Designing a nanobody against a YCII-related domain

How can a binder grip a mostly helical surface crowded with charges, amides and hydroxyls? Water already satisfies such groups, so covering them has a cost that new contacts must repay. This is the problem posed by a site on a YCII-related domain-containing protein from Pseudomonadota.

Target sequence: MPVWADYKKQAEERGSLACEMFAVISTPVEPPEKLREVLPDHLKYQSELEKEGKLVMAGPLSDLSGTQMEGVGLIIYRASTLEQATQMANMDPMHSSGTRSYTIQRWLVNEGSFQIDIKFAAQRVSI

Starting nanobody: DVQLQASGGGSVQAGGSLRLSCVASQNIDSFVSIGWYRQVPGSQRERVALIYNGRPLYAGSVEGRFTISRDNAKNSIYLQMNNLKPEDSAVYYCRAVNLYQYWGQGTQVTVSS

All structures here are modeled, and every binding effect is predicted rather than measured.

Initially, the binder's CDR1 lies against target Met91 and Ser96, its CDR2 reaches target Lys34, Asp41, Pro93 and Ser97, and its CDR3 follows the target from Glu83 to Ser96. Each round makes substitutions in the working design, the best nanobody so far.

1. What follows from changing leucine 50 to phenylalanine, alanine 59 to valine, arginine 95 to tyrosine and tyrosine 100 to phenylalanine? The set is computed to be very unfavorable. Beforehand, binder Arg95 hydrogen-bonds to the backbone of target His95 and Ser96, and binder Tyr100 to target Glu83 and Gln87. Phenylalanine lacks the hydroxyl for such bonds, but the variant has no reliable placement, and no single substitution can be blamed.

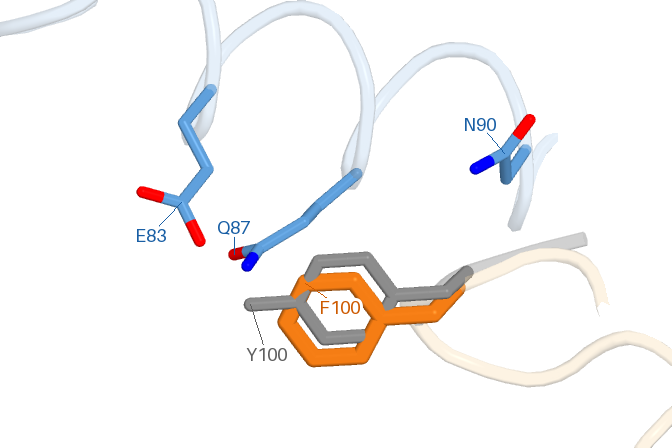
Tyrosine 100 to phenylalanine, with the old side chain gray, the new one orange, and target Glu83, Gln87 and Asn90 blue. Dashes in these pictures mark polar contacts in a single prediction; the text counts only contacts that most of the models share.

2. How does the binder fare with isoleucine 28 to threonine, valine 32 to proline, valine 97 to threonine and leucine 99 to aspartate? It is expected to be a much weaker binder, and its position becomes uncertain. Binder Val32, Val97 and Leu99 originally cover target Gln87, Asn90 and Met91. Added polarity may spoil that packing, or proline may distort CDR1.

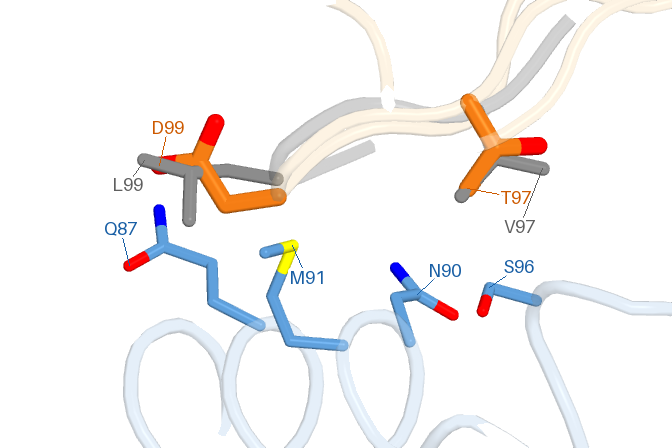
Leucine 99 to aspartate and valine 97 to threonine, beside target Gln87, Asn90, Met91 and Ser96.

3. What about serine 33 to threonine with leucine 50 to arginine? The pair is expected to hurt greatly. The original residues rest against target Ser96 and Ser97, respectively. Both replacements are larger, so crowding is plausible, though no dependable complex emerges to show it.

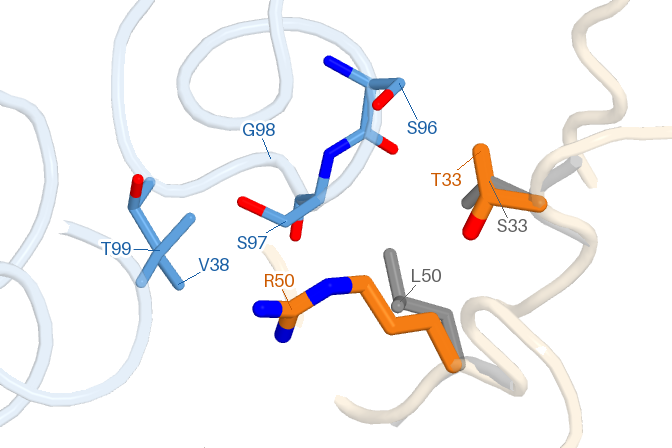
Leucine 50 to arginine and serine 33 to threonine, overlaid on the earlier pose near target Val38, Ser96 and Ser97.

4. Does leucine 99 to glutamate matter? It is computed to be about neutral and is not kept. Glutamate loses contact with target Met91 but retains the packing against target Gln87. Its hydrogen bond to target Asn90 uses the binder's backbone, which may explain the tolerance.

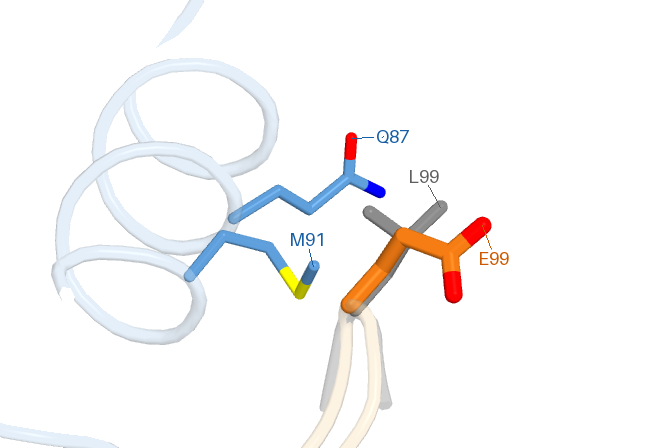
Leucine 99 to glutamate, beside target Gln87 and Met91.

5. What comes of leucine 50 to glycine, leucine 57 to isoleucine, valine 97 to serine and tyrosine 100 to tryptophan? A far weaker binder is expected, with no trustworthy geometry. The round alters side chains that meet target Ser97, Asn90, Glu83 and Gln87, so the damage could arise in several places.

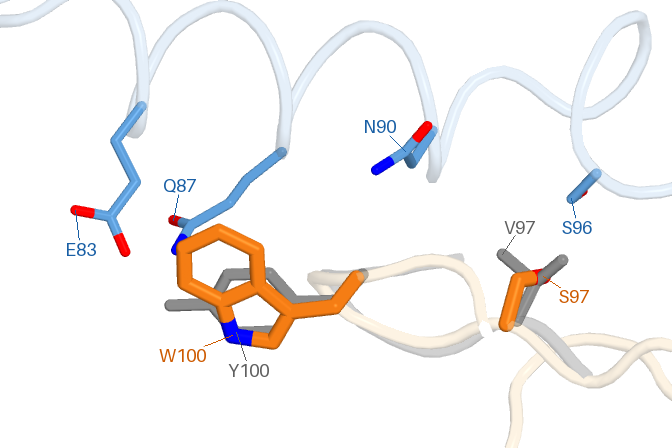
Tyrosine 100 to tryptophan and valine 97 to serine, overlaid on the earlier pose near target Glu83, Gln87, Asn90 and Ser96.

6. What does tyrosine 52 to asparagine do alone? It is computed to be highly unfavorable. The tyrosine lies against target Pro93 and Ser97 and hydrogen-bonds to target Asp41. The new contacts are uncertain, but a short, polar amide probably cannot replace the ring's packing.

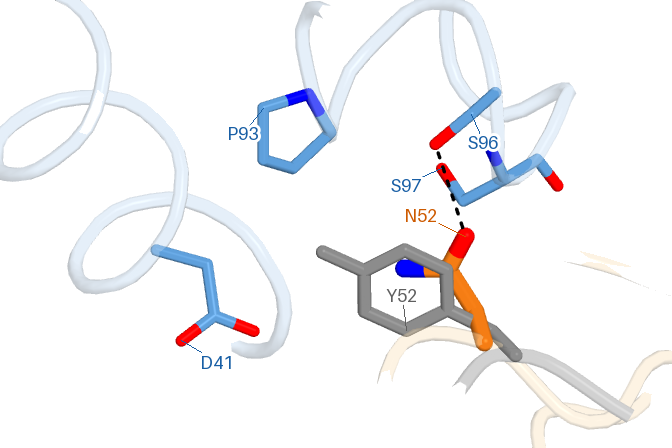
Tyrosine 52 to asparagine, among target Asp41, Pro93, Ser96 and Ser97.

7. And tyrosine 52 to aspartate with tyrosine 100 to glutamine? This is expected to hurt severely, leaving no convincing bound arrangement. Two interface rings disappear, and the new carboxylate could be repelled by target Asp41.

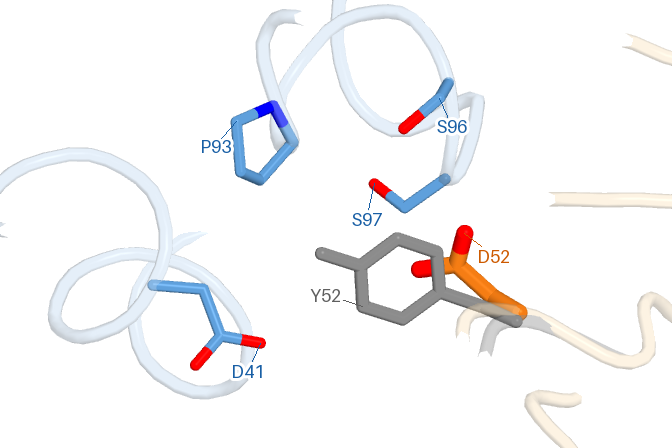
Tyrosine 52 to aspartate, overlaid on the earlier pose near target Asp41, Pro93 and Ser97.

8. How do leucine 50 to isoleucine, tyrosine 52 to isoleucine, valine 97 to threonine and leucine 99 to aspartate combine? They are computed to be unfavorable. Binder Ile52 still meets target Pro93 and Ser97 but cannot hydrogen-bond to target Asp41. Binder residue 97 shifts from target Asn90 to Ser96, and binder Arg95 loses its bond to target His95. Gains elsewhere, including a bond from binder Tyr37 to the target's Ser97 backbone, apparently fail to compensate.

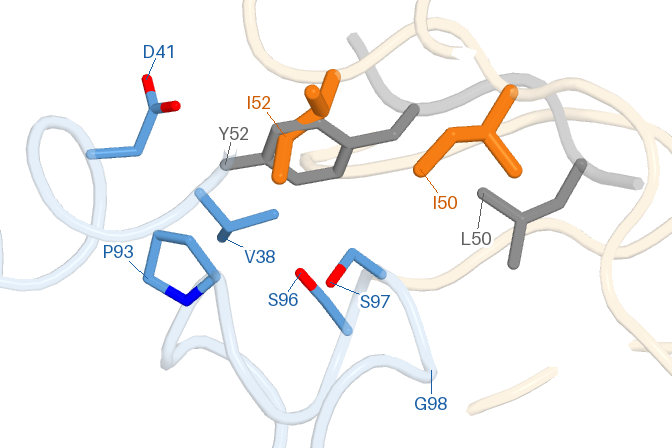
Tyrosine 52 to isoleucine and leucine 50 to isoleucine, near target Val38, Asp41, Pro93 and Ser97.

9. What is the effect of serine 33 to tyrosine? The variant is expected to be a much weaker binder. The serine sits against target Ser96, close enough to hydrogen-bond to its backbone. A ring probably has no room there, although the variant cannot be placed with confidence.

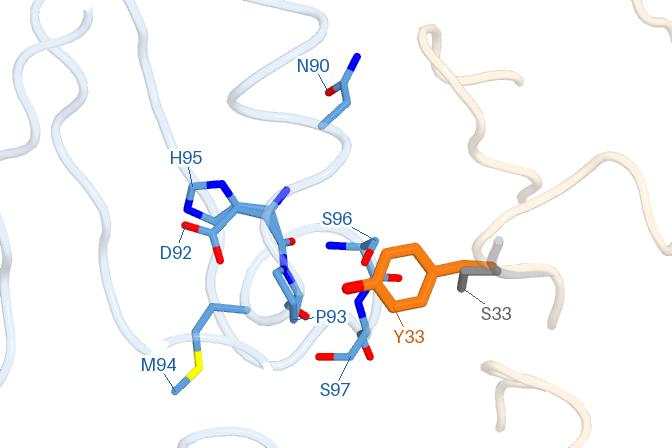
Serine 33 to tyrosine, overlaid on the earlier pose near target Pro93, His95, Ser96 and Ser97.

10. What happens with valine 32 to asparagine, serine 33 to alanine, tyrosine 52 to leucine and leucine 99 to glutamate? Together they are expected to help, and all four enter the working design. Binder Leu52 gives up the bond to target Asp41 but adds target Val38 to its contacts with Pro93 and Ser97. Binder Ala33 stays against target Ser96 without a hydrogen bond, binder Asn32 only grazes the surface, and binder Glu99 preserves leucine's contacts. Binder Arg47 also gains a bond to target Thr99. Better nonpolar packing may outweigh the lost bonds, but the credit belongs to the group.

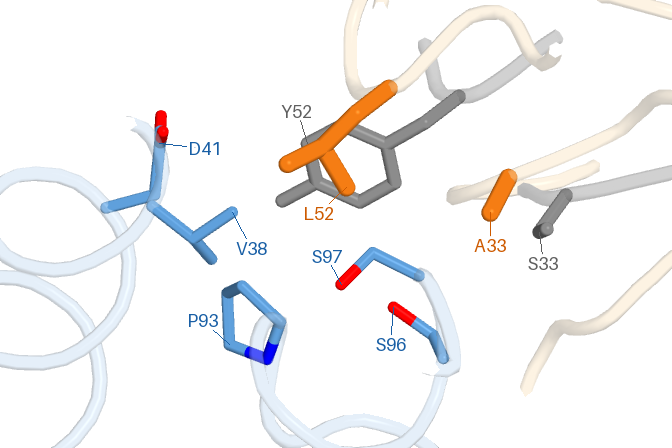
Tyrosine 52 to leucine and serine 33 to alanine, near target Val38, Pro93, Ser96 and Ser97.

11. Where do alanine 33 to leucine and tyrosine 58 to glutamate lead? The result is computed to be strongly unfavorable, with no credible docking. Leucine may crowd target Ser96, as suspected of tyrosine in round 9. The substitution at binder Tyr58, whose backbone bonds to target Lys34, could also contribute.

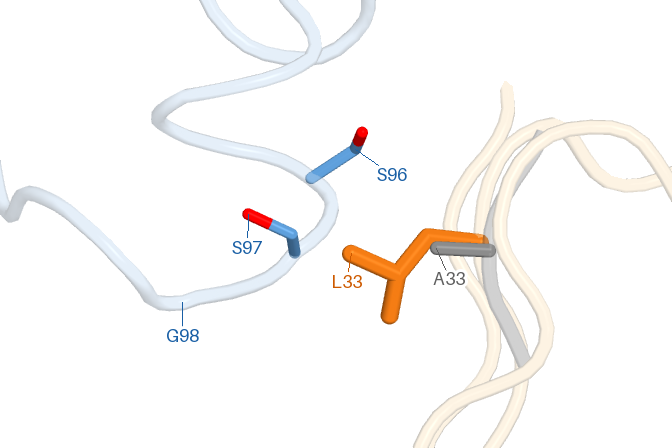
Alanine 33 to leucine, overlaid on the earlier pose near target Ser96, Ser97 and Gly98.

12. What do alanine 59 to threonine and asparagine 98 to aspartate bring? A stronger binder is expected, and both are carried forward. Where alanine merely brushes target Lys34, threonine hydrogen-bonds to target Glu30, a natural partner for a hydroxyl. Binder Arg95 regains the bond to the target's His95 backbone that it loses in round 10. Binder residue 98 remains marginal to the interface, so threonine is the likelier cause, though it is not tested alone.

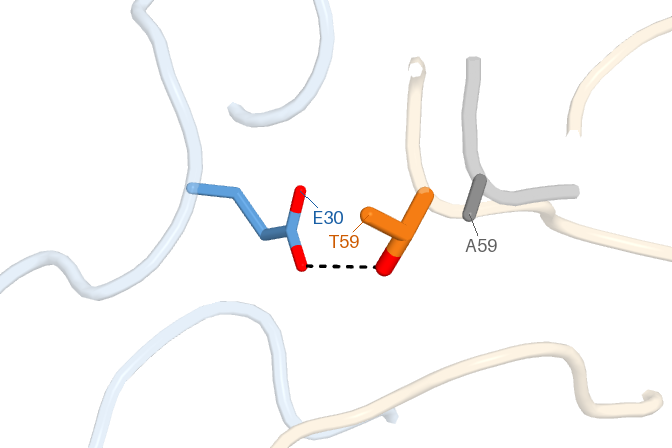
Alanine 59 to threonine, beside target Glu30.

13. Does leucine 50 to histidine make a difference? It is expected neither to help nor to hurt, so leucine stays. Both side chains rest on target Ser97, and the imidazole finds no new hydrogen bond, suggesting that this contact does not depend on leucine's particular chemistry.

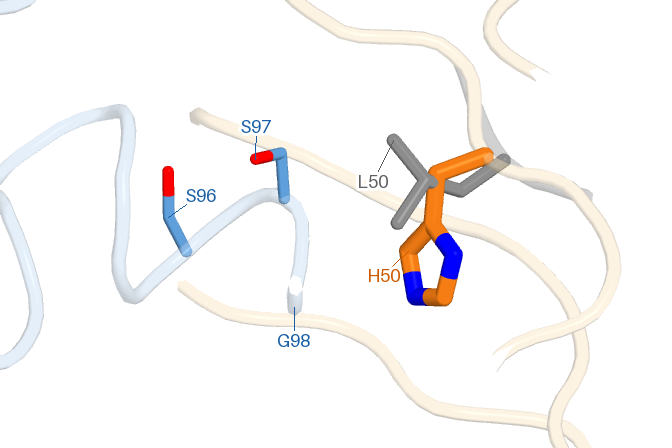
Leucine 50 to histidine, beside target Ser96, Ser97 and Gly98.

14. How about tyrosine 58 to aspartate with glutamate 99 to tyrosine? The combination is computed to be unfavorable. Binder Tyr99 keeps glutamate's contacts. Binder Asp58 forms a salt bridge with target Lys34 but approaches the like charge of target Glu37, while target Glu30 loses both its salt bridge to binder Arg47 and its bond to binder Thr59. One new ion pair seems a poor trade for that network.

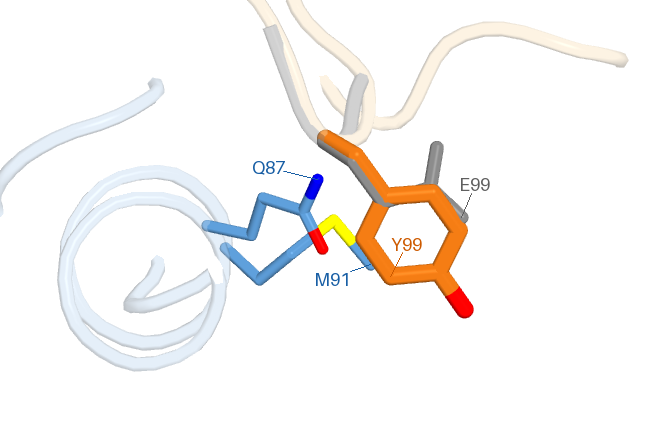
Glutamate 99 to tyrosine, beside target Gln87 and Met91.

15. What results from leucine 50 to alanine? It is computed to be favorable and joins the working design. Alanine scarcely reaches target Ser97, yet binder Leu52 now meets target Asp41 and binder Leu57 meets target Val38. Trimming may let these neighbors settle closer. Size is not a complete explanation, since histidine is neutral and glycine appears only in an unfavorable group.

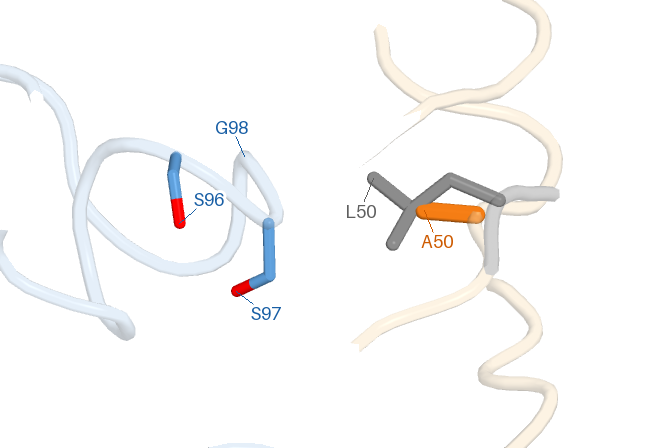
Leucine 50 to alanine, beside target Ser96, Ser97 and Gly98.

16. How does leucine 52 to glutamine compare? It is expected to hurt. Glutamine keeps contact with target Pro93 and Ser97 and adds hydrogen bonds to target Ser96 and the Ser97 backbone, but loses the packing against target Val38 and Asp41. The new bonds probably repay neither that loss nor the cost of stripping water from an amide.

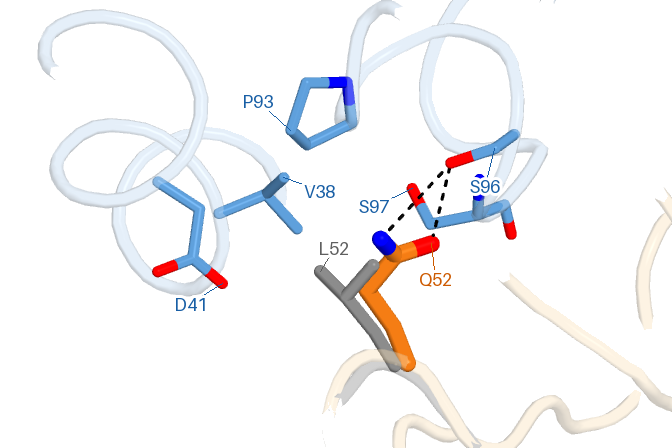
Leucine 52 to glutamine, among target Val38, Asp41, Pro93, Ser96 and Ser97.

The best design overall comes from round 15 and is expected to be a much stronger binder than the starting nanobody. Its interface is confidently modeled, and its new residues are Asn32, Ala33, Ala50, Leu52, Thr59, Asp98 and Glu99.

Final sequence: DVQLQASGGGSVQAGGSLRLSCVASQNIDSFNAIGWYRQVPGSQRERVAAILNGRPLYTGSVEGRFTISRDNAKNSIYLQMNNLKPEDSAVYYCRAVDEYQYWGQGTQVTVSS

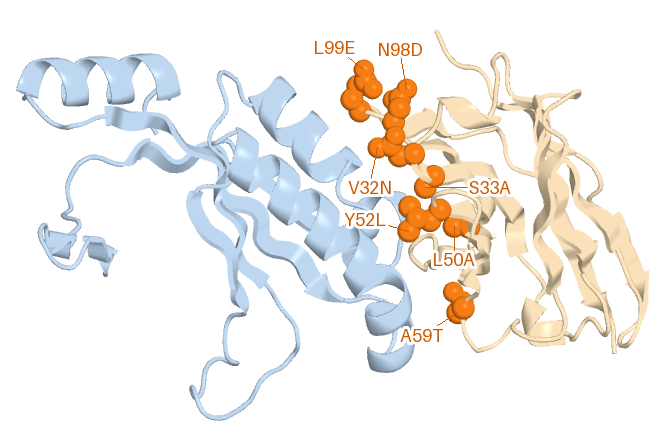
The final complex, with the target pale blue, the binder pale orange and the substituted side chains as orange spheres.

For this target, the predictions favor a close-fitting center surrounded by polar contacts. At the center, they favor a small residue at binder position 33 against target Ser96, alanine at binder position 50, and a nonpolar leucine at binder position 52 across target Val38, Pro93 and Ser97.

Around it, the favored design pairs binder Arg47 and Thr59 with target Glu30, binder Arg55 with target Asp41, and binder Glu63 with target Lys34. It keeps hydrogen bonds from binder Arg95 to the target backbone, from binder Tyr100 to target Glu83 and Gln87, and from binder Gln101 to target Asn90. Binder position 99 bonds through its backbone and accepts either leucine or glutamate.

The predictions discourage bulk at binder position 33, amides at binder position 52 and, less certainly, acids at binder position 58. An added hydrogen bond or salt bridge appears worthwhile only when the packing and charge pairs around it survive.